Side-chain changes in a minibinder against a Lentzea DUF1877 protein

The target was a DUF1877 domain-containing protein from Lentzea: MGVMYDYFAAPSDELAAATIDGGPVGLFRTVETKFVDPVVVVGKLEELLTGRAYDEISADPRCGDDLAVEHDGEVLVLTVTDGLRDGLAAAGDLDEIAVRWAGIEELNGFEAEVLAGILGELQALAVEAEKNGERLYCWVCV

The starting design was an 81-residue minibinder: MEELVREQIERGERFVRENGARVLRSAANVDEELGRAEVLVVLRDPRGKLSYYLALVYLDGRPMFAAVPSPALAALARELR

This is the structural model for those sequences.
Amino acid sequence: MGVMYDYFAAPSDELAAATIDGGPVGLFRTVETKFVDPVVVVGKLEELLTGRAYDEISADPRCGDDLAVEHDGEVLVLTVTDGLRDGLAAAGDLDEIAVRWAGIEELNGFEAEVLAGILGELQALAVEAEKNGERLYCWVCV
Amino acid sequence: MEELVREQIERGERFVRENGARVLRSAANVDEELGRAEVLVVLRDPRGKLSYYLALVYLDGRPMFAAVPSPALAALARELR
Repeated sequence: MGVMYDYFAAPSDELAAATIDGGPVGLFRTVETKFVDPVVVVGKLEELLTGRAYDEISADPRCGDDLAVEHDGEVLVLTVTDGLRDGLAAAGDLDEIAVRWAGIEELNGFEAEVLAGILGELQALAVEAEKNGERLYCWVCV
Repeated sequence: MEELVREQIERGERFVRENGARVLRSAANVDEELGRAEVLVVLRDPRGKLSYYLALVYLDGRPMFAAVPSPALAALARELR
């Protein structure tokens, strides 16, 4: 069992933080991942989606900002940028984006088809979040 | 793979401590089929802000480092690349 990164949409930071103990599954729409961390891998995805430089994205106050931490860092709830939500919701050609995303060194060895599936789930999450006035978050279990 | 992961955890924890940050917890994801691992070191930076250090480990011995910035750690991570 390794590190899990669960992405979810929630109406507020307070409701997102409340998922710390049990995770977002069953409470909010969730995309479960491994190896897709909310700052590096996802930040580089945002760079591909929006054209913003990774250094600017990683400096965004919502890029991996902690809302909750338990058990001395075993479980975290982190924010995700609005730029990622907006970039995912607006994205057109997910197969092409997945090929480019698979080309980052942090995902070396991953099949573009697998990443396209994850992108599709993340896009659906982002579209729903945008419609509902919600933001994105990541629950991390170490 | 186990030895390589252990070495990268120790290296990451040392990097964190040498830069004035405090290690909270370390973990790794191992994918034996791809011959790679992801090392995560959860930390508090010198100002107490939560962050993590991420490193990738490959069976062929070519580790690659990527840090999750606090602003202070981001600057230092760029120096390591």

The target site combined hydrophobic residues (Val3, Tyr5, Phe35, Val39, Val40, Leu76 and Val142) with acidic ones (Asp37, Asp65, Asp66, Glu74, Glu105 and Glu106), many of them in loops. The binder met this surface mainly through its strands. All structures were computer models, and all effects on binding were predicted from them rather than measured. Each mutant was compared with its parent, the best design up to that point.

The first mutant changed Arg36 to Tyr and Val42 to Gln in the binder's second strand. Arg36 had hydrogen-bonded to the backbone of target Glu106, while Val42 had grazed target Gly73, Leu76 and Val142. Predicted binding dropped sharply. The mutant could not be placed reliably on the target, and neither change could be blamed individually.

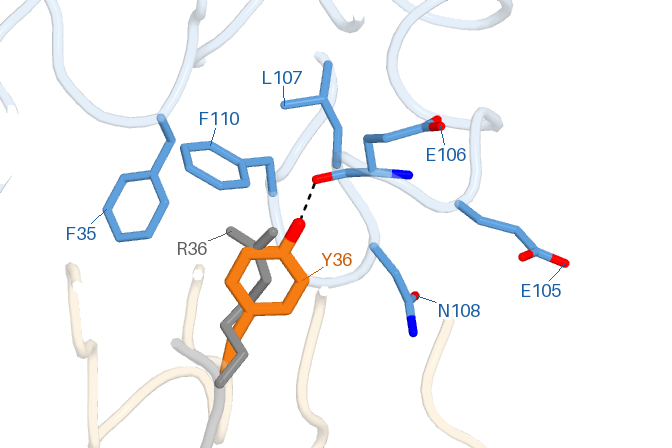
Arg36 to Tyr near target Phe35, Glu106 and Asn108, with the old side chain gray, the new one orange and target residues blue. In every panel, a dashed line is a polar contact in that particular model; only those that persist from model to model count as bonds in the text.

Binder Val42, with its light contacts, was next changed to Leu, after which the design was predicted to bind more loosely. Leucine rested against target Gly73 and Leu76, but binder Glu38 lost its hydrogen bond to target Tyr5, and binder Leu50 left target Val69. The extra bulk may have displaced the sheet.

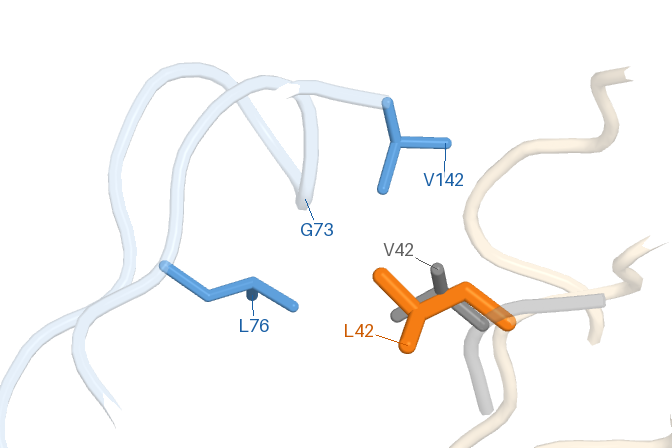
Val42 to Leu beside target Gly73, Leu76 and Val142.

Another mutant combined Ala27 to Ile in the first strand with Glu38 to Trp in the second. Ala27 had touched target Val142, and Glu38 had lain against target Tyr5 and Phe35, hydrogen-bonding to the former. The pair seemed to hurt predicted binding badly. No dependable complex emerged, perhaps because one or both larger side chains crowded the interface.

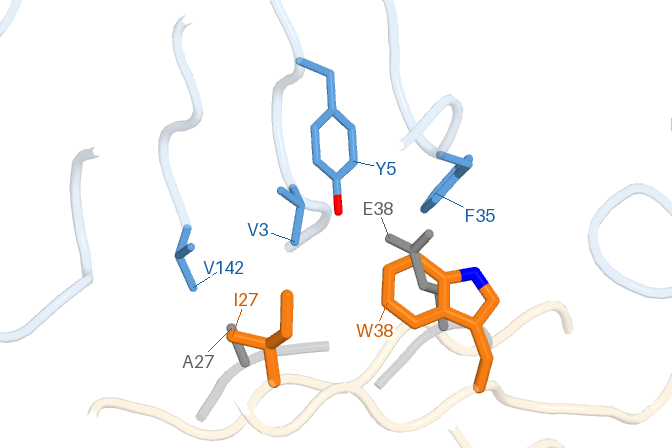
Glu38 to Trp and Ala27 to Ile, with target Val3, Tyr5, Phe35 and Val142.

Leu40, a second-strand residue resting on target Val3, was changed to Arg. The result was a looser predicted binder than the parent. Arginine kept that contact, hydrogen-bonded to target Tyr5 and formed a salt bridge with target Asp37. However, binder Glu38 lost its own bond to Tyr5, and binder Lys49 its salt bridge with target Asp65, so the new interactions apparently came at the expense of existing ones.

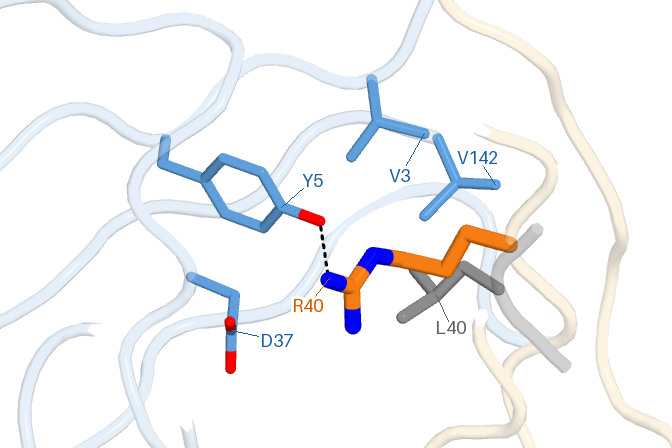
Leu40 to Arg among target Val3, Tyr5 and Asp37.

Ala67 in the fourth strand, which only brushed target Val40, was changed to Phe. Modelled binding was about unchanged, and the starting design remained the parent. The ring settled against Val40, suggesting room for a larger group but little reward for it.

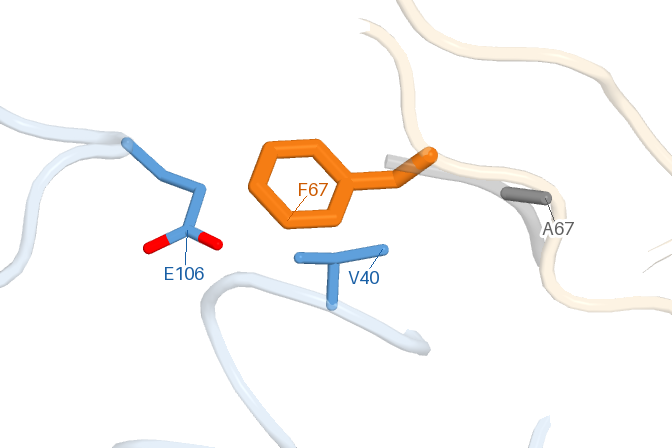
Ala67 to Phe near target Val40 and Glu106.

Ala74 in the binder's second helix, which had no persistent target contact, was changed to Arg. Expected affinity was higher, and this mutant became the parent. Arginine just reached target Asp55 and Ser58, while binder Arg36 gained a hydrogen bond to the backbone of target Asn108. A long, positively charged side chain plausibly suited this acidic edge of the site.

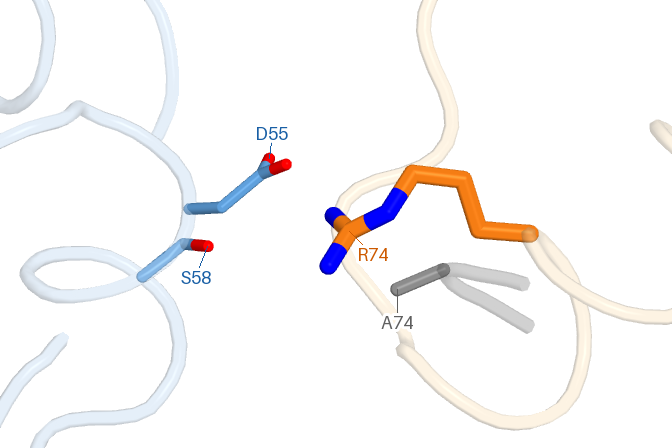
Ala74 to Arg with target Asp55 and Ser58.

Arg25 to Asp in the first strand was then paired with Leu50 to Arg in the third. Arg25 had hydrogen-bonded to the target's His71 backbone and touched its Gly73, Glu74 and Val142; Leu50 had nestled against target Asp66, Val69 and Leu76. Binding fell steeply in the prediction, with no credible binding arrangement. An acid near Glu74, or a charge in a largely hydrophobic patch, could have been responsible.

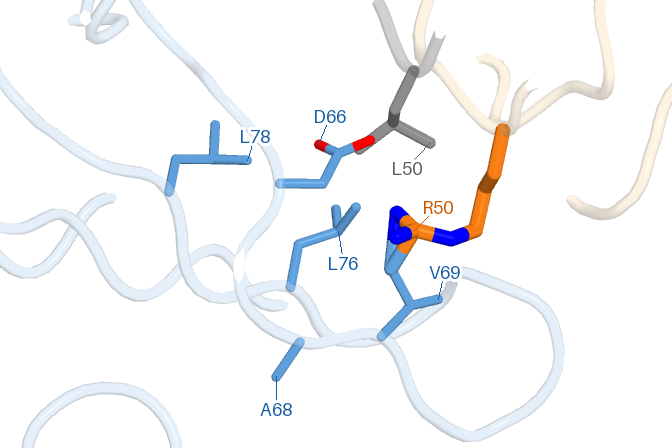
Leu50 to Arg beside target Asp66, Val69 and Leu76.

Asn29 in the first strand touched target Gly2, Val3 and Phe35 and hydrogen-bonded to the Val3 backbone. After Asn29 to Met, the binder was predicted to bind far more loosely. Methionine added contact with target Lys34, but its side chain could not replace that hydrogen bond. Other interactions also vanished, including the salt bridge from binder Lys49 to target Asp66, suggesting that the interface shifted in this background.

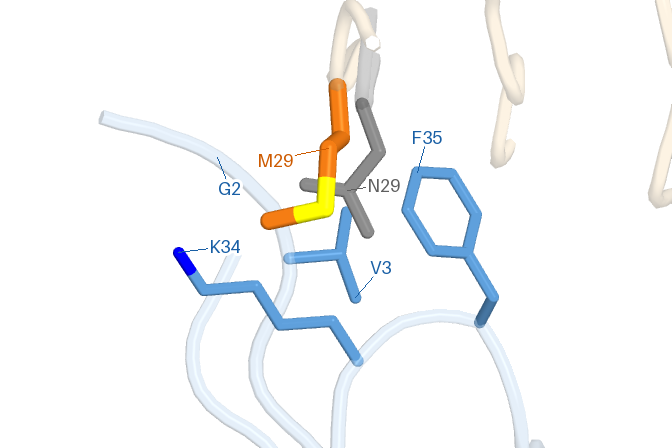
Asn29 to Met with target Gly2, Val3, Lys34 and Phe35.

Leu54, which sat against target Val40 from the third strand, was changed to Ile. This appeared to do great harm to computed binding. Isoleucine only skimmed target Asp37 and Val40, and the losses elsewhere included the hydrogen bond from binder Tyr52 to Asp37. Branching nearer the backbone probably gave the wrong shape for reaching Val40.

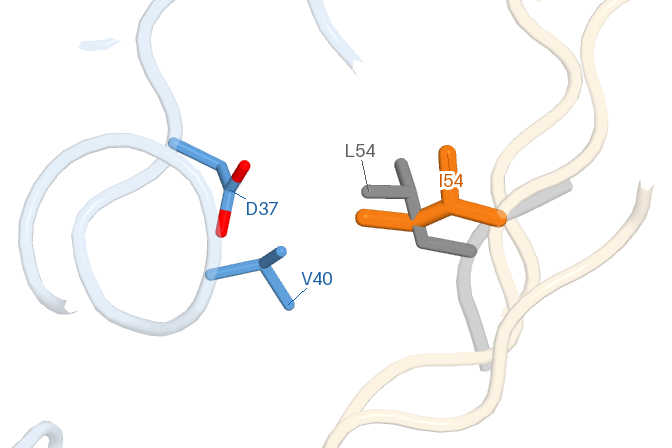
Leu54 to Ile near target Asp37 and Val40.

Binder Ala27, lying against target Val142, was changed to Gly. The resulting design was a tighter predicted binder and became the parent. Glycine made only faint contact with target Val3 and Val142. Removing the methyl group may have eased a close fit, although the contacts did not explain the gain.

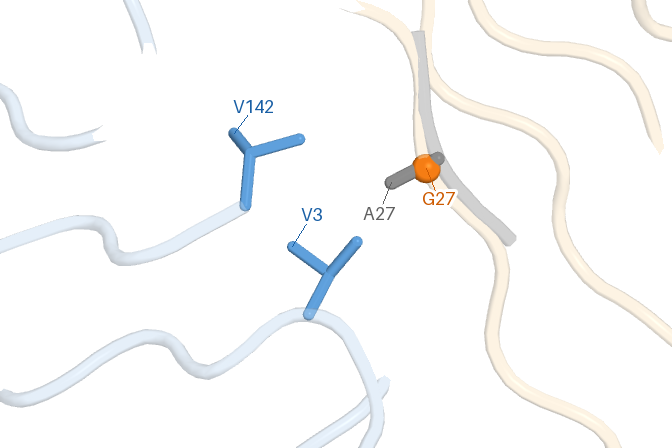
Ala27 to Gly with target Val3 and Val142.

The next mutant changed Asn29 to Trp, at the hydrogen bond to target Val3, and Leu56 to His, where the third strand touched target Glu106. Predicted binding was greatly reduced, and the binder's placement was uncertain. Tryptophan may have been too bulky beside the target's N-terminus, but its effect could not be separated from that of histidine.

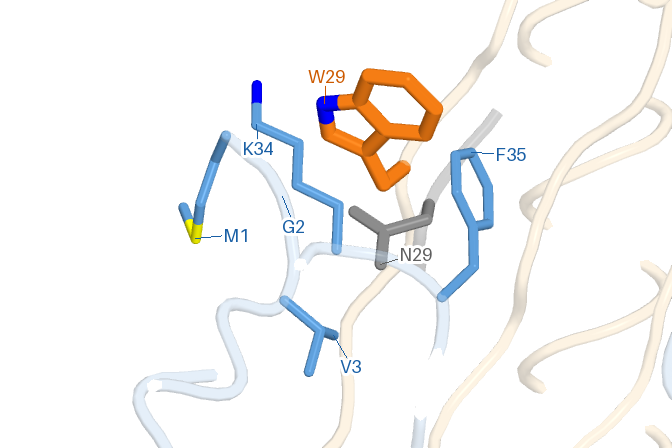
Asn29 to Trp near target Met1, Gly2, Val3 and Phe35.

Binder Leu40, still against target Val3, was changed to Ile. Computed affinity was much lower than the parent's. The Val3 contact survived, but binder Leu34, Glu38 and Leu54 lost their packing with target Phe110, Tyr5 and Val40, respectively. Leucine's shape, beyond its hydrophobicity, seemed to help seat the sheet.

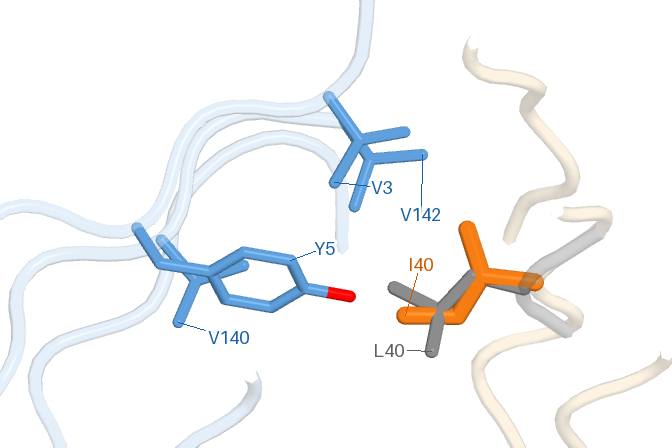
Leu40 to Ile among target Val3, Tyr5, Val140 and Val142.

Binder Leu54, the partner of target Val40, was then shortened to Val. Binding dropped heavily according to the model. Like isoleucine, valine scarcely reached Val40, supporting the inference that beta-branched side chains fitted this position poorly.

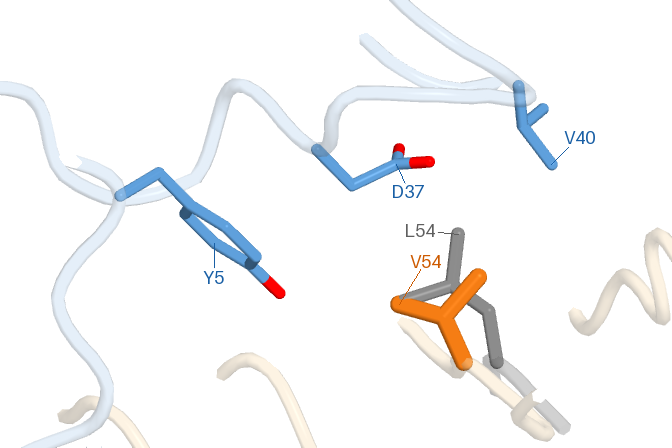
Leu54 to Val with target Tyr5, Asp37 and Val40.

Binder Ala67 now lay firmly against target Val40. After Ala67 to Ile, the design was expected to bind much as before, and the change was not kept. Isoleucine touched both Val40 and target Glu106, but as with phenylalanine, added bulk appeared to contribute little.

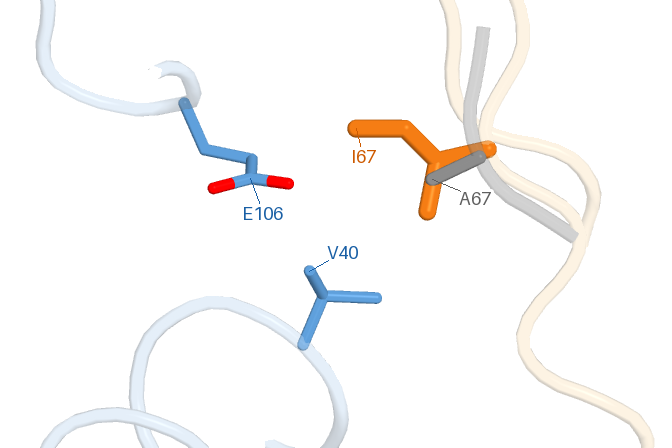
Ala67 to Ile beside target Val40 and Glu106.

Val30 to Trp in the first strand was combined with Leu56 to Thr. Val30 had grazed target Phe35, and Leu56 had rested on target Glu106. Together they seemed to do little to predicted binding, and the parent stood. Both new side chains touched those partners only lightly, while binder Tyr58 gained a hydrogen bond to the target's Glu105 backbone, possibly offsetting the reduced packing.

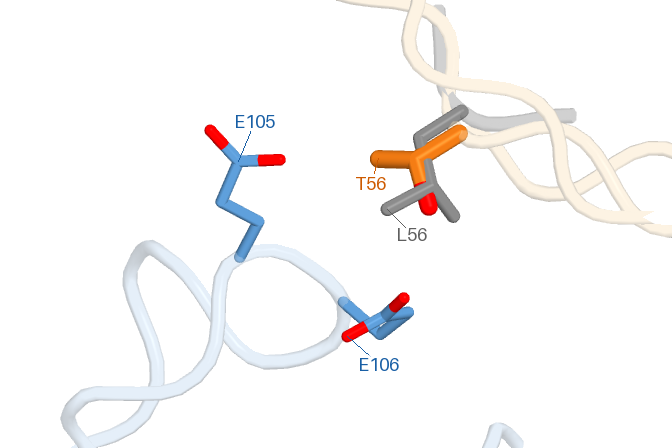
Leu56 to Thr near target Glu105 and Glu106.

Asn29 to Met recurred alongside Leu76 to Arg in the binder's second helix. Asn29 still bonded to the target's Val3 backbone, whereas binder Leu76 had no lasting target contact. This mutant was a tighter predicted binder than the parent and was retained. Met29 lay against target Gly2, Val3, Lys34 and Phe35, and Arg76 found no steady partner on the target. Binder Ala28 gained a backbone-to-backbone hydrogen bond with Val3, perhaps replacing the one from asparagine. Both Gly27 and Arg76 had been absent when methionine fared poorly, so the reversal could not be assigned to either alone.

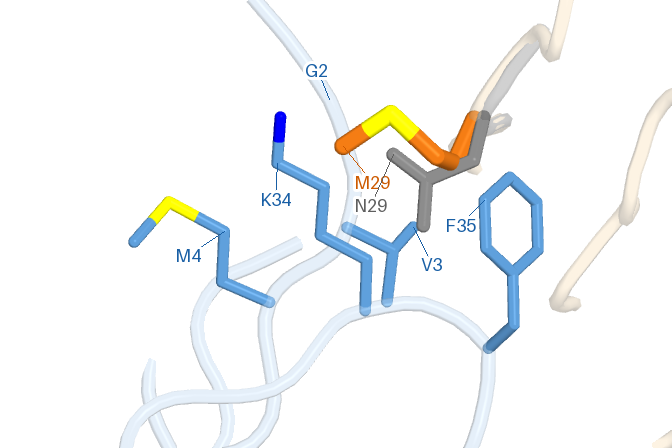
Asn29 to Met with target Gly2, Val3, Met4, Lys34 and Phe35.

The best design overall carried Ala27 to Gly, Asn29 to Met, Ala74 to Arg and Leu76 to Arg, and was predicted to bind far better than the start: MEELVREQIERGERFVRENGARVLRSGAMVDEELGRAEVLVVLRDPRGKLSYYLALVYLDGRPMFAAVPSPALRARARELR

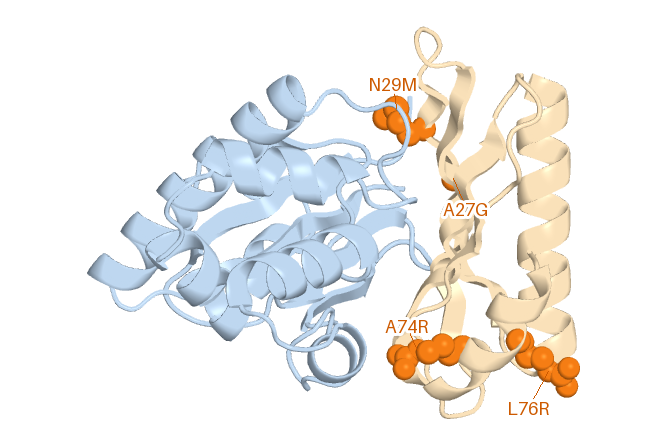
The final complex, with the target pale blue, the binder pale orange and side chains differing from the start as orange spheres.

The predictions favored a closely seated binder sheet, with leucines at positions 40 and 54 against target Val3 and Val40, glycine at 27, and valine over leucine at 42. Binder Leu34 and Leu50 supplied further hydrophobic contact. Hydrogen bonds ran from binder Arg36 to the target backbone at Glu106 and Asn108, from Glu38 to target Tyr5, and from Tyr52 to target Asp37 and Val39. Basic residues appeared to suit the acidic rim, where binder Arg25, Lys49 and Arg81 paired with target Glu74, Asp65 and Glu105, and the added Arg74 hydrogen-bonded to target Ser58. Methionine at 29 was favored only in the design that also had Gly27 and Arg76, while position 67 tolerated larger hydrophobic groups without benefit. The predictions disfavored beta-branching at 40 or 54, arginine at 40, and the paired changes that removed Arg25, Arg36 or Glu38 or put tryptophan at 29.